How can a small helical protein cover a largely greasy surface while satisfying the charges around it? The target, a SKP1 component dimerisation domain-containing protein from Paramecium, presents aromatic and aliphatic side chains interspersed with acids and lysines.

Target sequence: MMINTQDDKQITIPVPILQKFSKTYSQIQENSRNKTILNLKVESVIVNKVIEFLQKLLSSDISVIPKPVPNGKIETYLNETECNFLRSITPIERQFILKFADDLGFEHLSNLMLASFACEFVGCTTQEFLKKCNIINVEYTLELEKDIQKQYDTIIKRN

Starting 65-residue minibinder: MTKEEKKRVFKKAKRYYKQLKEYFPEELPPDAAVSFLSYMSEALKDDIKKLTPEDKEELIKFLKE

Modelled complex:
């Protein structure tokens, strides 16, 4: 399976990676598998990081990620390869990796990204949650700022 | 945004919401979850920005179902 990246690189994903990790690859008819070319809105640096990680993970048992996560220390239930991968990526890269994993059907990788996001927010207040998500530049929208403040006032008064 | 595009965004957001809320040890409120989905997903970030405030309220109701 070949990926045409947003930065105009062509990357072939190794068949062993697709066979072990891709839910959608195993569902593609055999006669179409070698001819599959995907044009994805992802940079080649992201694709290469994922391939490198999954290549190392081929020889390992994947971790079972608990639901719910028991605490914010995700490393306590991951193998060393998975922990090293998480340490090597930024929150922005994690967003792109999650999108790429969803596009390729890399279910374990998607779950790893989701659990990593959830672990960052264990024990957060609603206000800390919203600020950490970097969702609202209140300088752009006076009406949105007013609505958010009203919601916070309601929640705080109950507590 | 067309009706079909909105339907696809709602389905994708609910899929991520269901998966994500299973990982949280505490309840993830649906209104905070819309903000979190924008943070965690680059594709949903753009799609959610296109929603009107009324569509966002509709999405929050849809996530509660």
């Amino acid at each position: 399976m070949m990926i045409n990246t947003q930065d105009d690189k062509q990357i072939t994903i190794p068949v062993p990676i697709l066979q072990k990790f891709s839910k959608t690859y195993s569902q593609i008819q055999e006669n179409s598998r070698n001819k599959t070319i995907l044009n994805l809105k992802v940079e080649s640096v992201i694709v290469n990081k994922v391939i490198e990680f999954l290549q190392k993970l081929l020889s390992s048992d994947i971790s079972v990620i608990p639901k719910p996560v028991p605490n914010g220390k995700i490393e306590t239930y991951l193998n060393e390869t998975e922990c090293n991968f998480l340490r090597s990526i930024t929150p922005i890269e994690r967003q792109f990796i999650l999108k790429f994993a969803d596009d390729l059907g890399f279910e374990h990788l998607s779950n790893l990204m989701l659990a990593s996001f959830a672990c960052e927010f264990v024990g957060c207040t609603t206000q800390e949650f919203l600020k950490k998500c970097n969702i609202i530049n209140v300088e752009y929208t006076l009406e949105l700022e007013k609505d958010i403040q009203k919601q916070y006032d309601t929640i705080i008064k109950r507590n | 945004m067309t009706k079909e595009e909105k339907k696809r965004v709602f389905k994708k957001a609910k899929r991520y919401y269901k998966q994500l809320k299973e990982y949280f040890p505490e309840e993830l409120p649906p209104d905070a979850a819309v903000s979190f989905l924008s943070y965690m997903s680059e594709a949903l970030k753009d799609d959610i920005k296109k929603l009107t405030p009324e569509d966002k309220e509709e999405l929050i109701k849809f996530l509660k179902e």

All structures and effects on binding described here come from calculation, not experiment. Each trial changes the template, meaning the best design so far. Changed residues always belong to the binder.

## Trial 1: positions 35, 36 and 40

Ser35Ile/Phe36Tyr/Met40Ile, all in helix 2, leaves predicted binding about the same. Ile35 settles against target Cys133, and Tyr36 keeps its nonpolar neighbours while hydrogen bonding to the backbone of target Phe117. Ile40 touches Phe117 but loses target Leu114. Gains and losses may cancel, and the starting design remains the template.

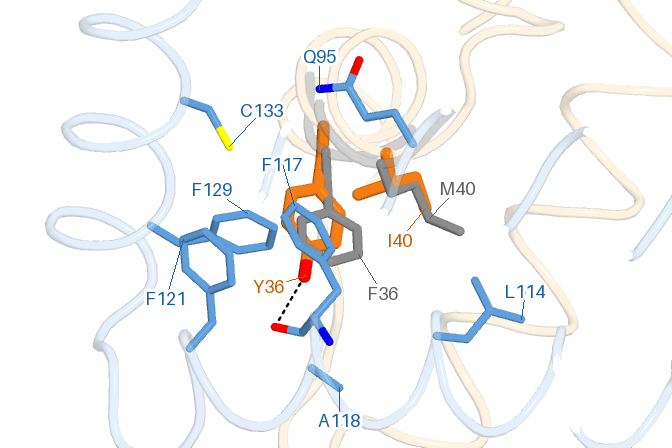
Phe36Tyr and Met40Ile near target Phe117, Phe121 and Phe129, with old side chains gray, new ones orange and target residues blue. Only one of the repeated predictions is pictured each time, with dashes for its possible hydrogen bonds; the discussion ignores those that don't recur across predictions.

## Trial 2: positions 20, 39 and 43

Leu20Asn/Tyr39Arg/Ala43Leu ranks lower and is dropped. No reliable pose emerges, so the new contacts are unknown. In the template, Tyr39 of helix 2 lies against target Phe117 and Phe121 and hydrogen bonds to Glu120. Losing that ring is a plausible cause, though a polar residue at 20 could also disturb helix 1.

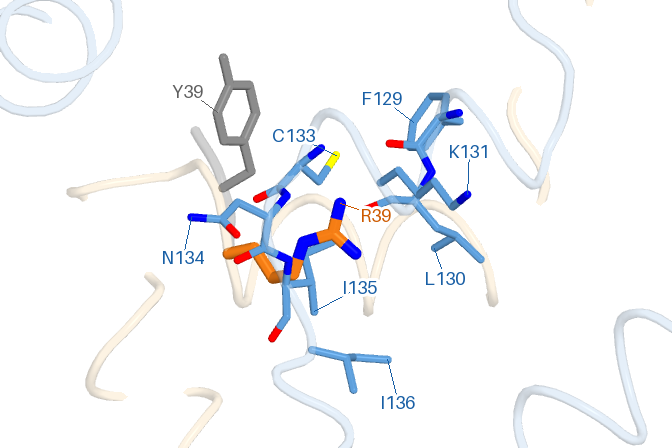
Tyr39Arg, overlaid on the earlier pose, near target Phe129, Cys133 and Ile135.

## Trial 3: position 31

Asp31Glu is predicted to be harmless. Neither acid makes steady contact with the target from this spot in helix 2, and the template keeps Asp31.

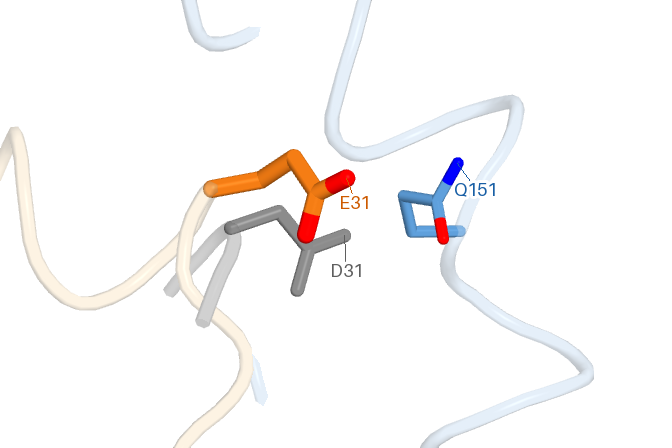
Asp31Glu with target Gln151.

## Trial 4: positions 19, 23 and 31

With Gln19Lys/Tyr23Phe/Asp31Glu, the design is predicted to bind more tightly and becomes the template. In helix 1, Lys19 meets target Leu114 as glutamine did. Phe23 gives up a hydrogen bond to target Asn111 but stays among Ile65, Val69, Leu114 and Ala115. The pose shifts, bringing binder Glu42 against target Gln95 and Lys99. Glu31 did nothing alone, which points tentatively to helix 1.

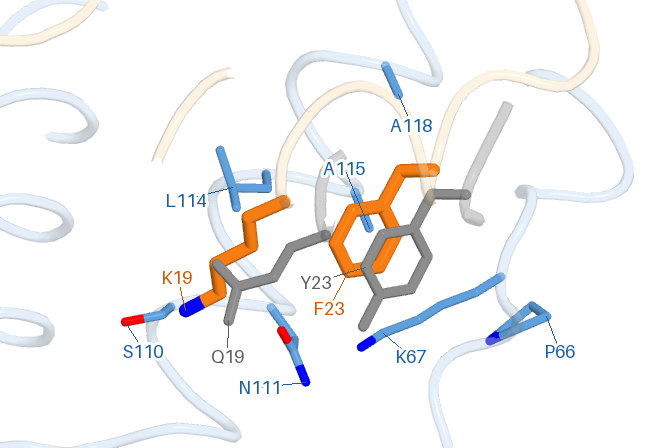
Tyr23Phe and Gln19Lys near target Lys67, Asn111 and Leu114.

## Trial 5: positions 32 and 40

Ala32Leu/Met40Ile gives a better predicted binder, and both changes are kept. Where alanine in helix 2 reached only target Phe129, leucine also reaches Thr126 and Leu130. Ile40 retains Phe117. The pose shifts again, and binder Tyr39 regains target Glu120 and Phe121. Fuller nonpolar coverage probably helps, although neither change is tested alone.

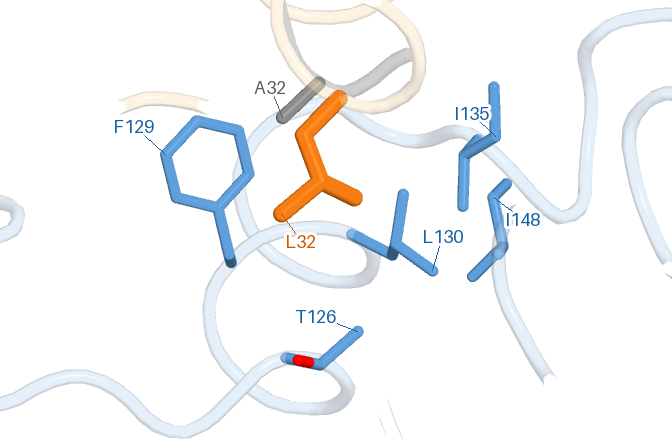
Ala32Leu beside target Thr126, Phe129 and Leu130.

## Trial 6: positions 24 and 53

Phe24Leu/Pro53Met ranks level with the template and is not adopted. The smaller residue in the loop after helix 1 keeps target Ala118 but loses Phe121 and Phe129, while position 53 in helix 4 stays off the interface. Binder Ile40 picks up target Leu98, perhaps compensating.

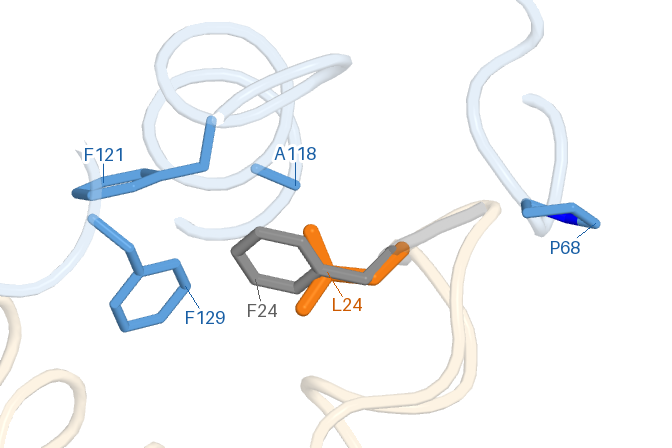
Phe24Leu near target Ala118, Phe121 and Phe129.

## Trial 7: positions 42 and 43

Glu42Pro/Ala43Glu is predicted to be helpful, and the pair enters the template. At the start of helix 3, where proline is usually comfortable, Pro42 preserves the contacts with target Gln95 and Phe96. Glu43 turns a simple contact with target Lys99 into a salt bridge, a likely contributor. Binder Ile40 also gains target Leu98.

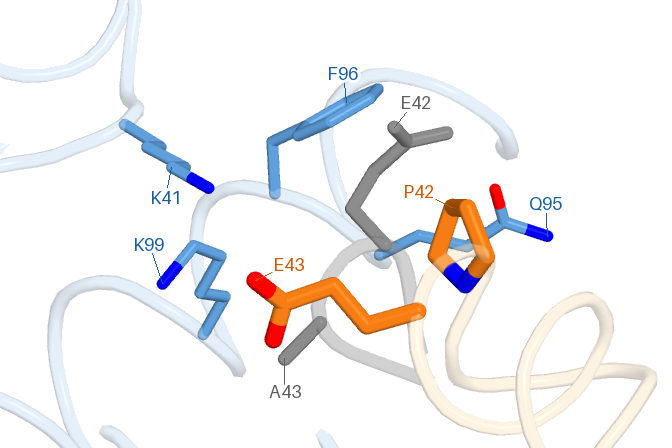
Glu42Pro and Ala43Glu near target Gln95, Phe96 and Lys99.

## Trial 8: position 57

Glu57Tyr makes no appreciable difference to predicted binding and is set aside. The glutamate in helix 4 had no steady partner, whereas tyrosine reaches target Ile148, Gln149 and Tyr152 and hydrogen bonds to the Gln149 backbone. Added contact evidently need not bring a gain.

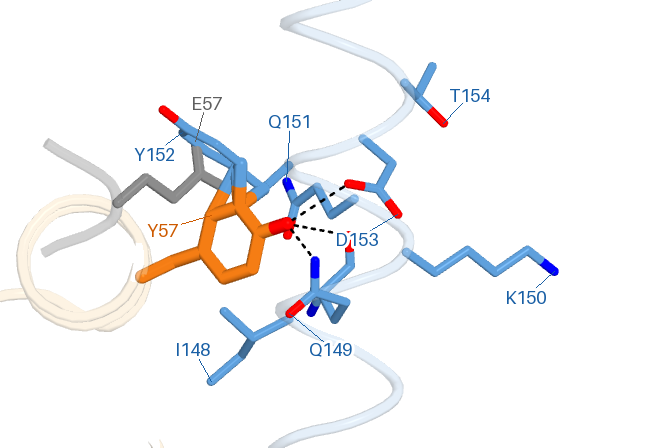
Glu57Tyr beside target Ile148, Gln149 and Tyr152.

## Trial 9: positions 36, 39 and 40

Phe36His/Tyr39Gln/Ile40Met is predicted to bind much more weakly and is rejected. His36 puts a polar ring against target Phe117, Phe121 and Phe129. Gln39 loses target Phe121, Cys133 and the Glu120 hydrogen bond, while Met40 keeps isoleucine's partners. The pose shifts and helix 3 loses contacts. Polar groups in this greasy patch probably shed water without adequate compensation.

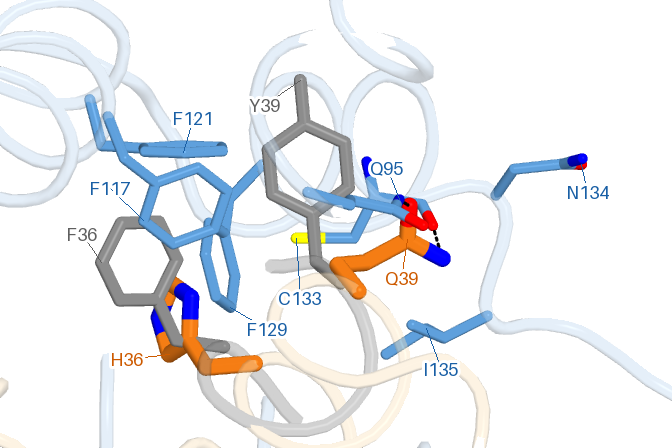
Tyr39Gln and Phe36His near target Phe117, Phe121 and Phe129.

## Trial 10: position 35

Ser35Ile on its own ranks higher and joins the template. Serine touched target Cys133, and isoleucine extends to Ile148 as well, suggesting that this side of helix 2 suits a larger nonpolar group. The same change showed no net benefit in trial 1, but its companions and template were different.

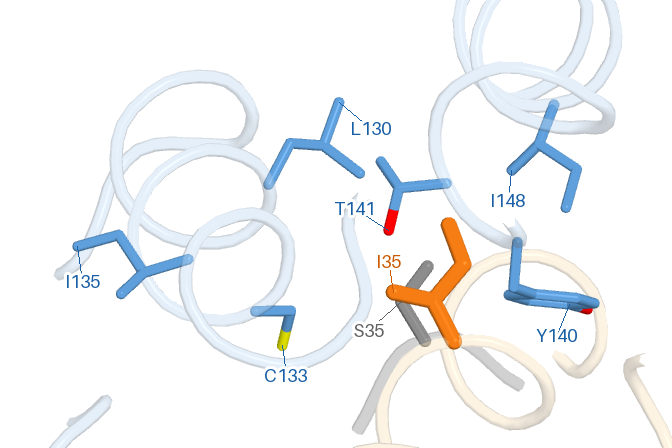
Ser35Ile near target Cys133, Ile135 and Ile148.

## Trial 11: positions 32, 39 and 42

Leu32Met/Tyr39Phe/Pro42Leu is a poorer predicted binder, so the template stands. Met32 trades target Tyr152 for Thr126, and Leu42 keeps proline's partners. Phe39 retains the ring contacts but cannot hydrogen bond to target Glu120. Binder Lys19 also loses a salt bridge to target Asp102, and Glu43 loses contact with Lys99. The missing hydroxyl is one suspect among several.

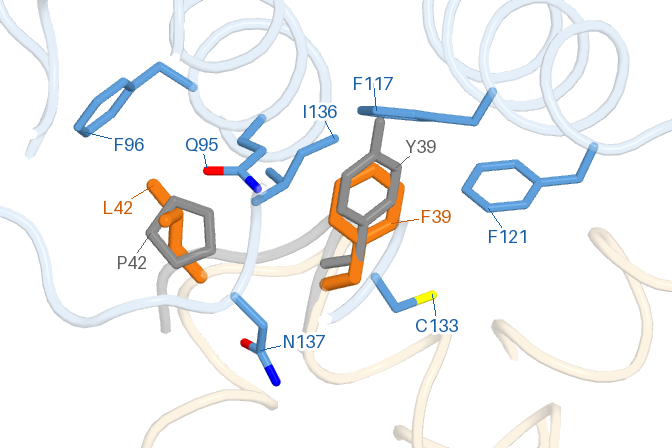
Tyr39Phe and Pro42Leu near target Gln95, Phe96, Phe117 and Phe121.

## Trial 12: positions 20, 26 and 38

Predicted binding tightens with Leu20Ala/Glu26Gly/Ser38Met, and all three carry forward. Position 20 only grazes target Leu114 either way, and loop position 26 has no steady partner. In helix 2, serine merely brushed target Asn137, but methionine rests on Ile135. Binder Leu32 gains target Ile148, and Ile35 gains Phe129. Met38 is the obvious candidate, though the other changes may help seat the helix.

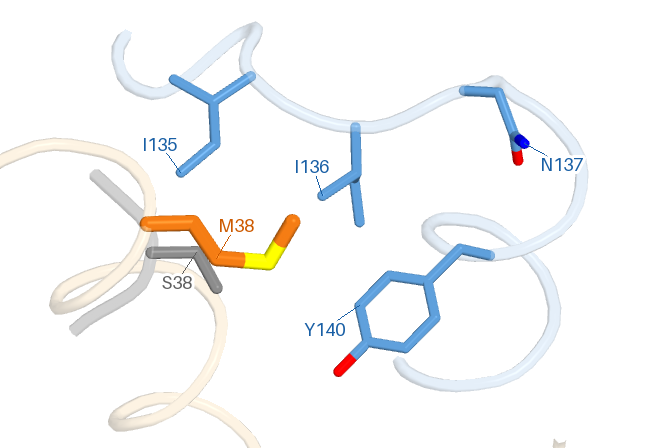
Ser38Met beside target Ile135 and Asn137.

## Trial 13: positions 16 and 25

Tyr16Glu/Pro25Phe is predicted to be harmful and is discarded. Tyr16 in helix 1 covered target Leu98 and hydrogen bonded to Asp102; glutamate instead places like charge near that acid, and binder Arg15 loses its salt bridge there. In the loop, Phe25 exchanges target Val69, Ala118 and Val122 for Pro68 and Asn159. Repulsion and poorer fit may both contribute.

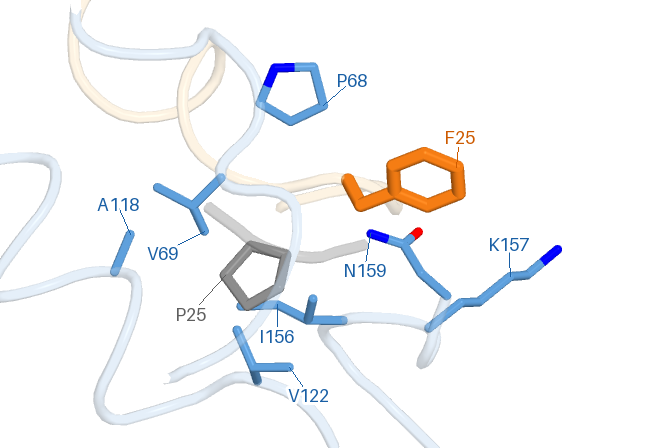
Pro25Phe near target Pro68, Val69, Val122 and Asn159.

## Trial 14: positions 23, 24 and 39

Phe23Trp/Phe24Asp/Tyr39Ile ranks far lower, and the template is retained. The modelled pose is too uncertain to interpret. Tryptophan may crowd the pocket around target Leu114, aspartate replaces a ring that lay against target Phe121 and Phe129, and isoleucine cannot hydrogen bond to Glu120. Any of these could be responsible.

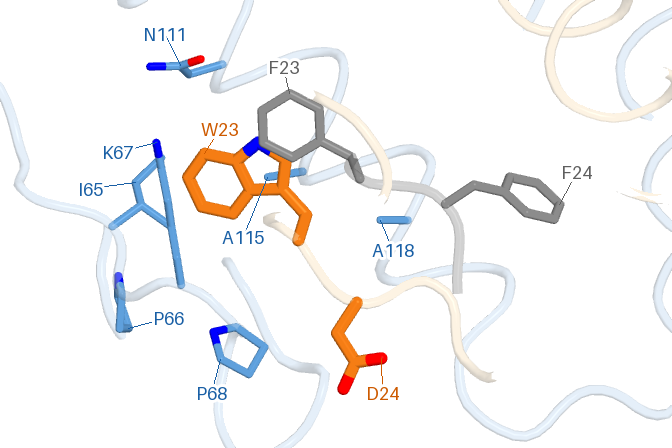
Phe23Trp and Phe24Asp near target Ile65, Asn111, Ala115 and Ala118.

## Trial 15: positions 56 and 65

Lys56Ile/Glu65Gln is predicted to be neutral and is not kept. Neither the helix 4 position nor the binder's terminal residue engages the target steadily, before or after.

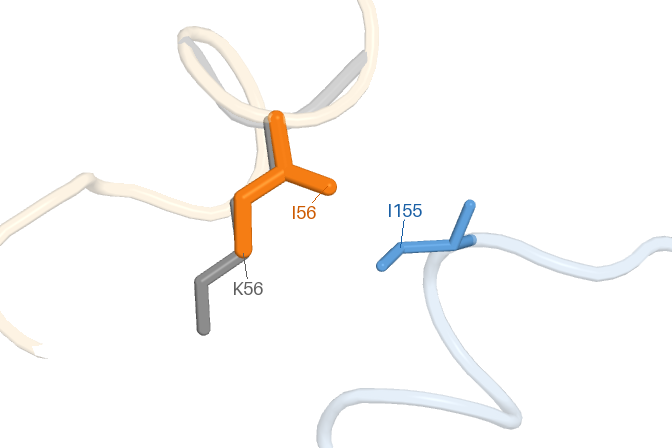
Lys56Ile with target Ile155, the old binder overlaid on the new pose.

## Trial 16: positions 23 and 31

Phe23Tyr/Glu31Ser ranks about the same, leaving the template in place. Tyr23 restores the hydrogen bond to target Asn111 and swaps Leu114 for Pro66, while Ser31 only brushes target Ile148, which glutamate rested against. This cautions against crediting trial 4 to removal of the hydroxyl.

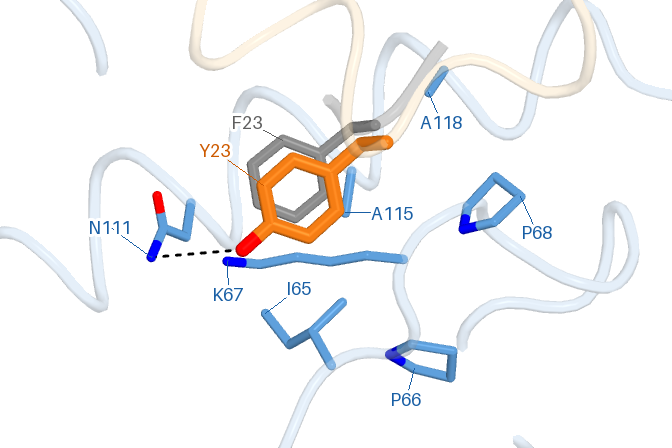
Phe23Tyr near target Ile65, Pro66 and Asn111.

## Trial 17: positions 23 and 45

Predicted binding holds steady with Phe23Val/Lys45Arg, which is not adopted. Valine loses target Ile65 and Asn111 but keeps Lys67, Leu114, Ala115 and the backbone hydrogen bond to Val69. Arg45 in helix 3 loses target Ile135, while binder Lys19 gains a salt bridge to target Glu107. A ring at 23 appears dispensable here.

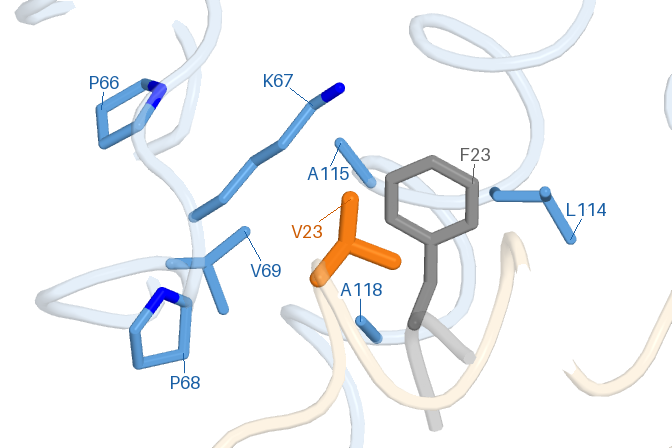
Phe23Val near target Lys67, Val69, Leu114 and Ala115.

## What this target wants

The best design comes from trial 12 and is a far better predicted binder than the start. It carries Gln19Lys/Leu20Ala/Tyr23Phe/Glu26Gly/Asp31Glu/Ala32Leu/Ser35Ile/Ser38Met/Met40Ile/Glu42Pro/Ala43Glu.

Final sequence: MTKEEKKRVFKKAKRYYKKAKEFFPGELPPELAVIFLMYISPELKDDIKKLTPEDKEELIKFLKE

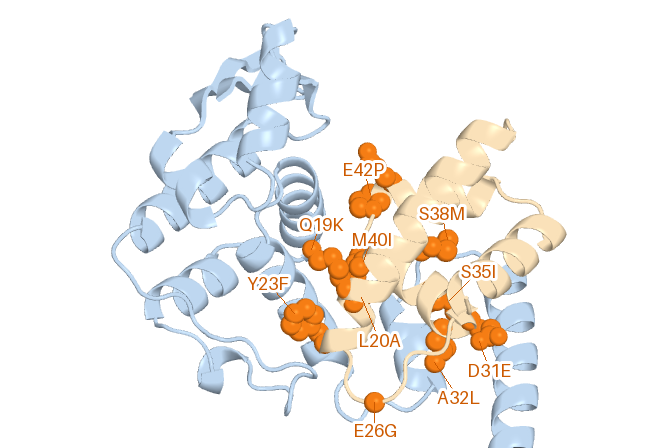
The final complex, with the target pale blue, the binder pale orange and side chains differing from the start as orange spheres.

The predictions favor a broad nonpolar face on helix 2. Binder Phe36 and Tyr39 cover target Phe117 and Phe121, with the tyrosine hydroxyl reaching Glu120. Every variant lacking Tyr39 ranks lower, though each has other changes too. Aliphatic side chains at 32, 35, 38 and 40 extend this face, with Ile35 the only gain shown in isolation.

Position 23 anchors the backbone to target Val69 and accepts phenylalanine, tyrosine or valine. Beside it, the modelled complexes accommodate phenylalanine or leucine at 24 and favor retaining Pro25. At the rim they favor complementary partners: binder Arg15 and Tyr16 for target Asp102, Glu22 for Lys67, and Glu43 for Lys99.

The lower-ranking combinations argue against polar replacements at 24, 36 and 39, an acid facing target Asp102, and possibly extra bulk at 23 or 25. The changes tried in helix 4 offer no predicted gain.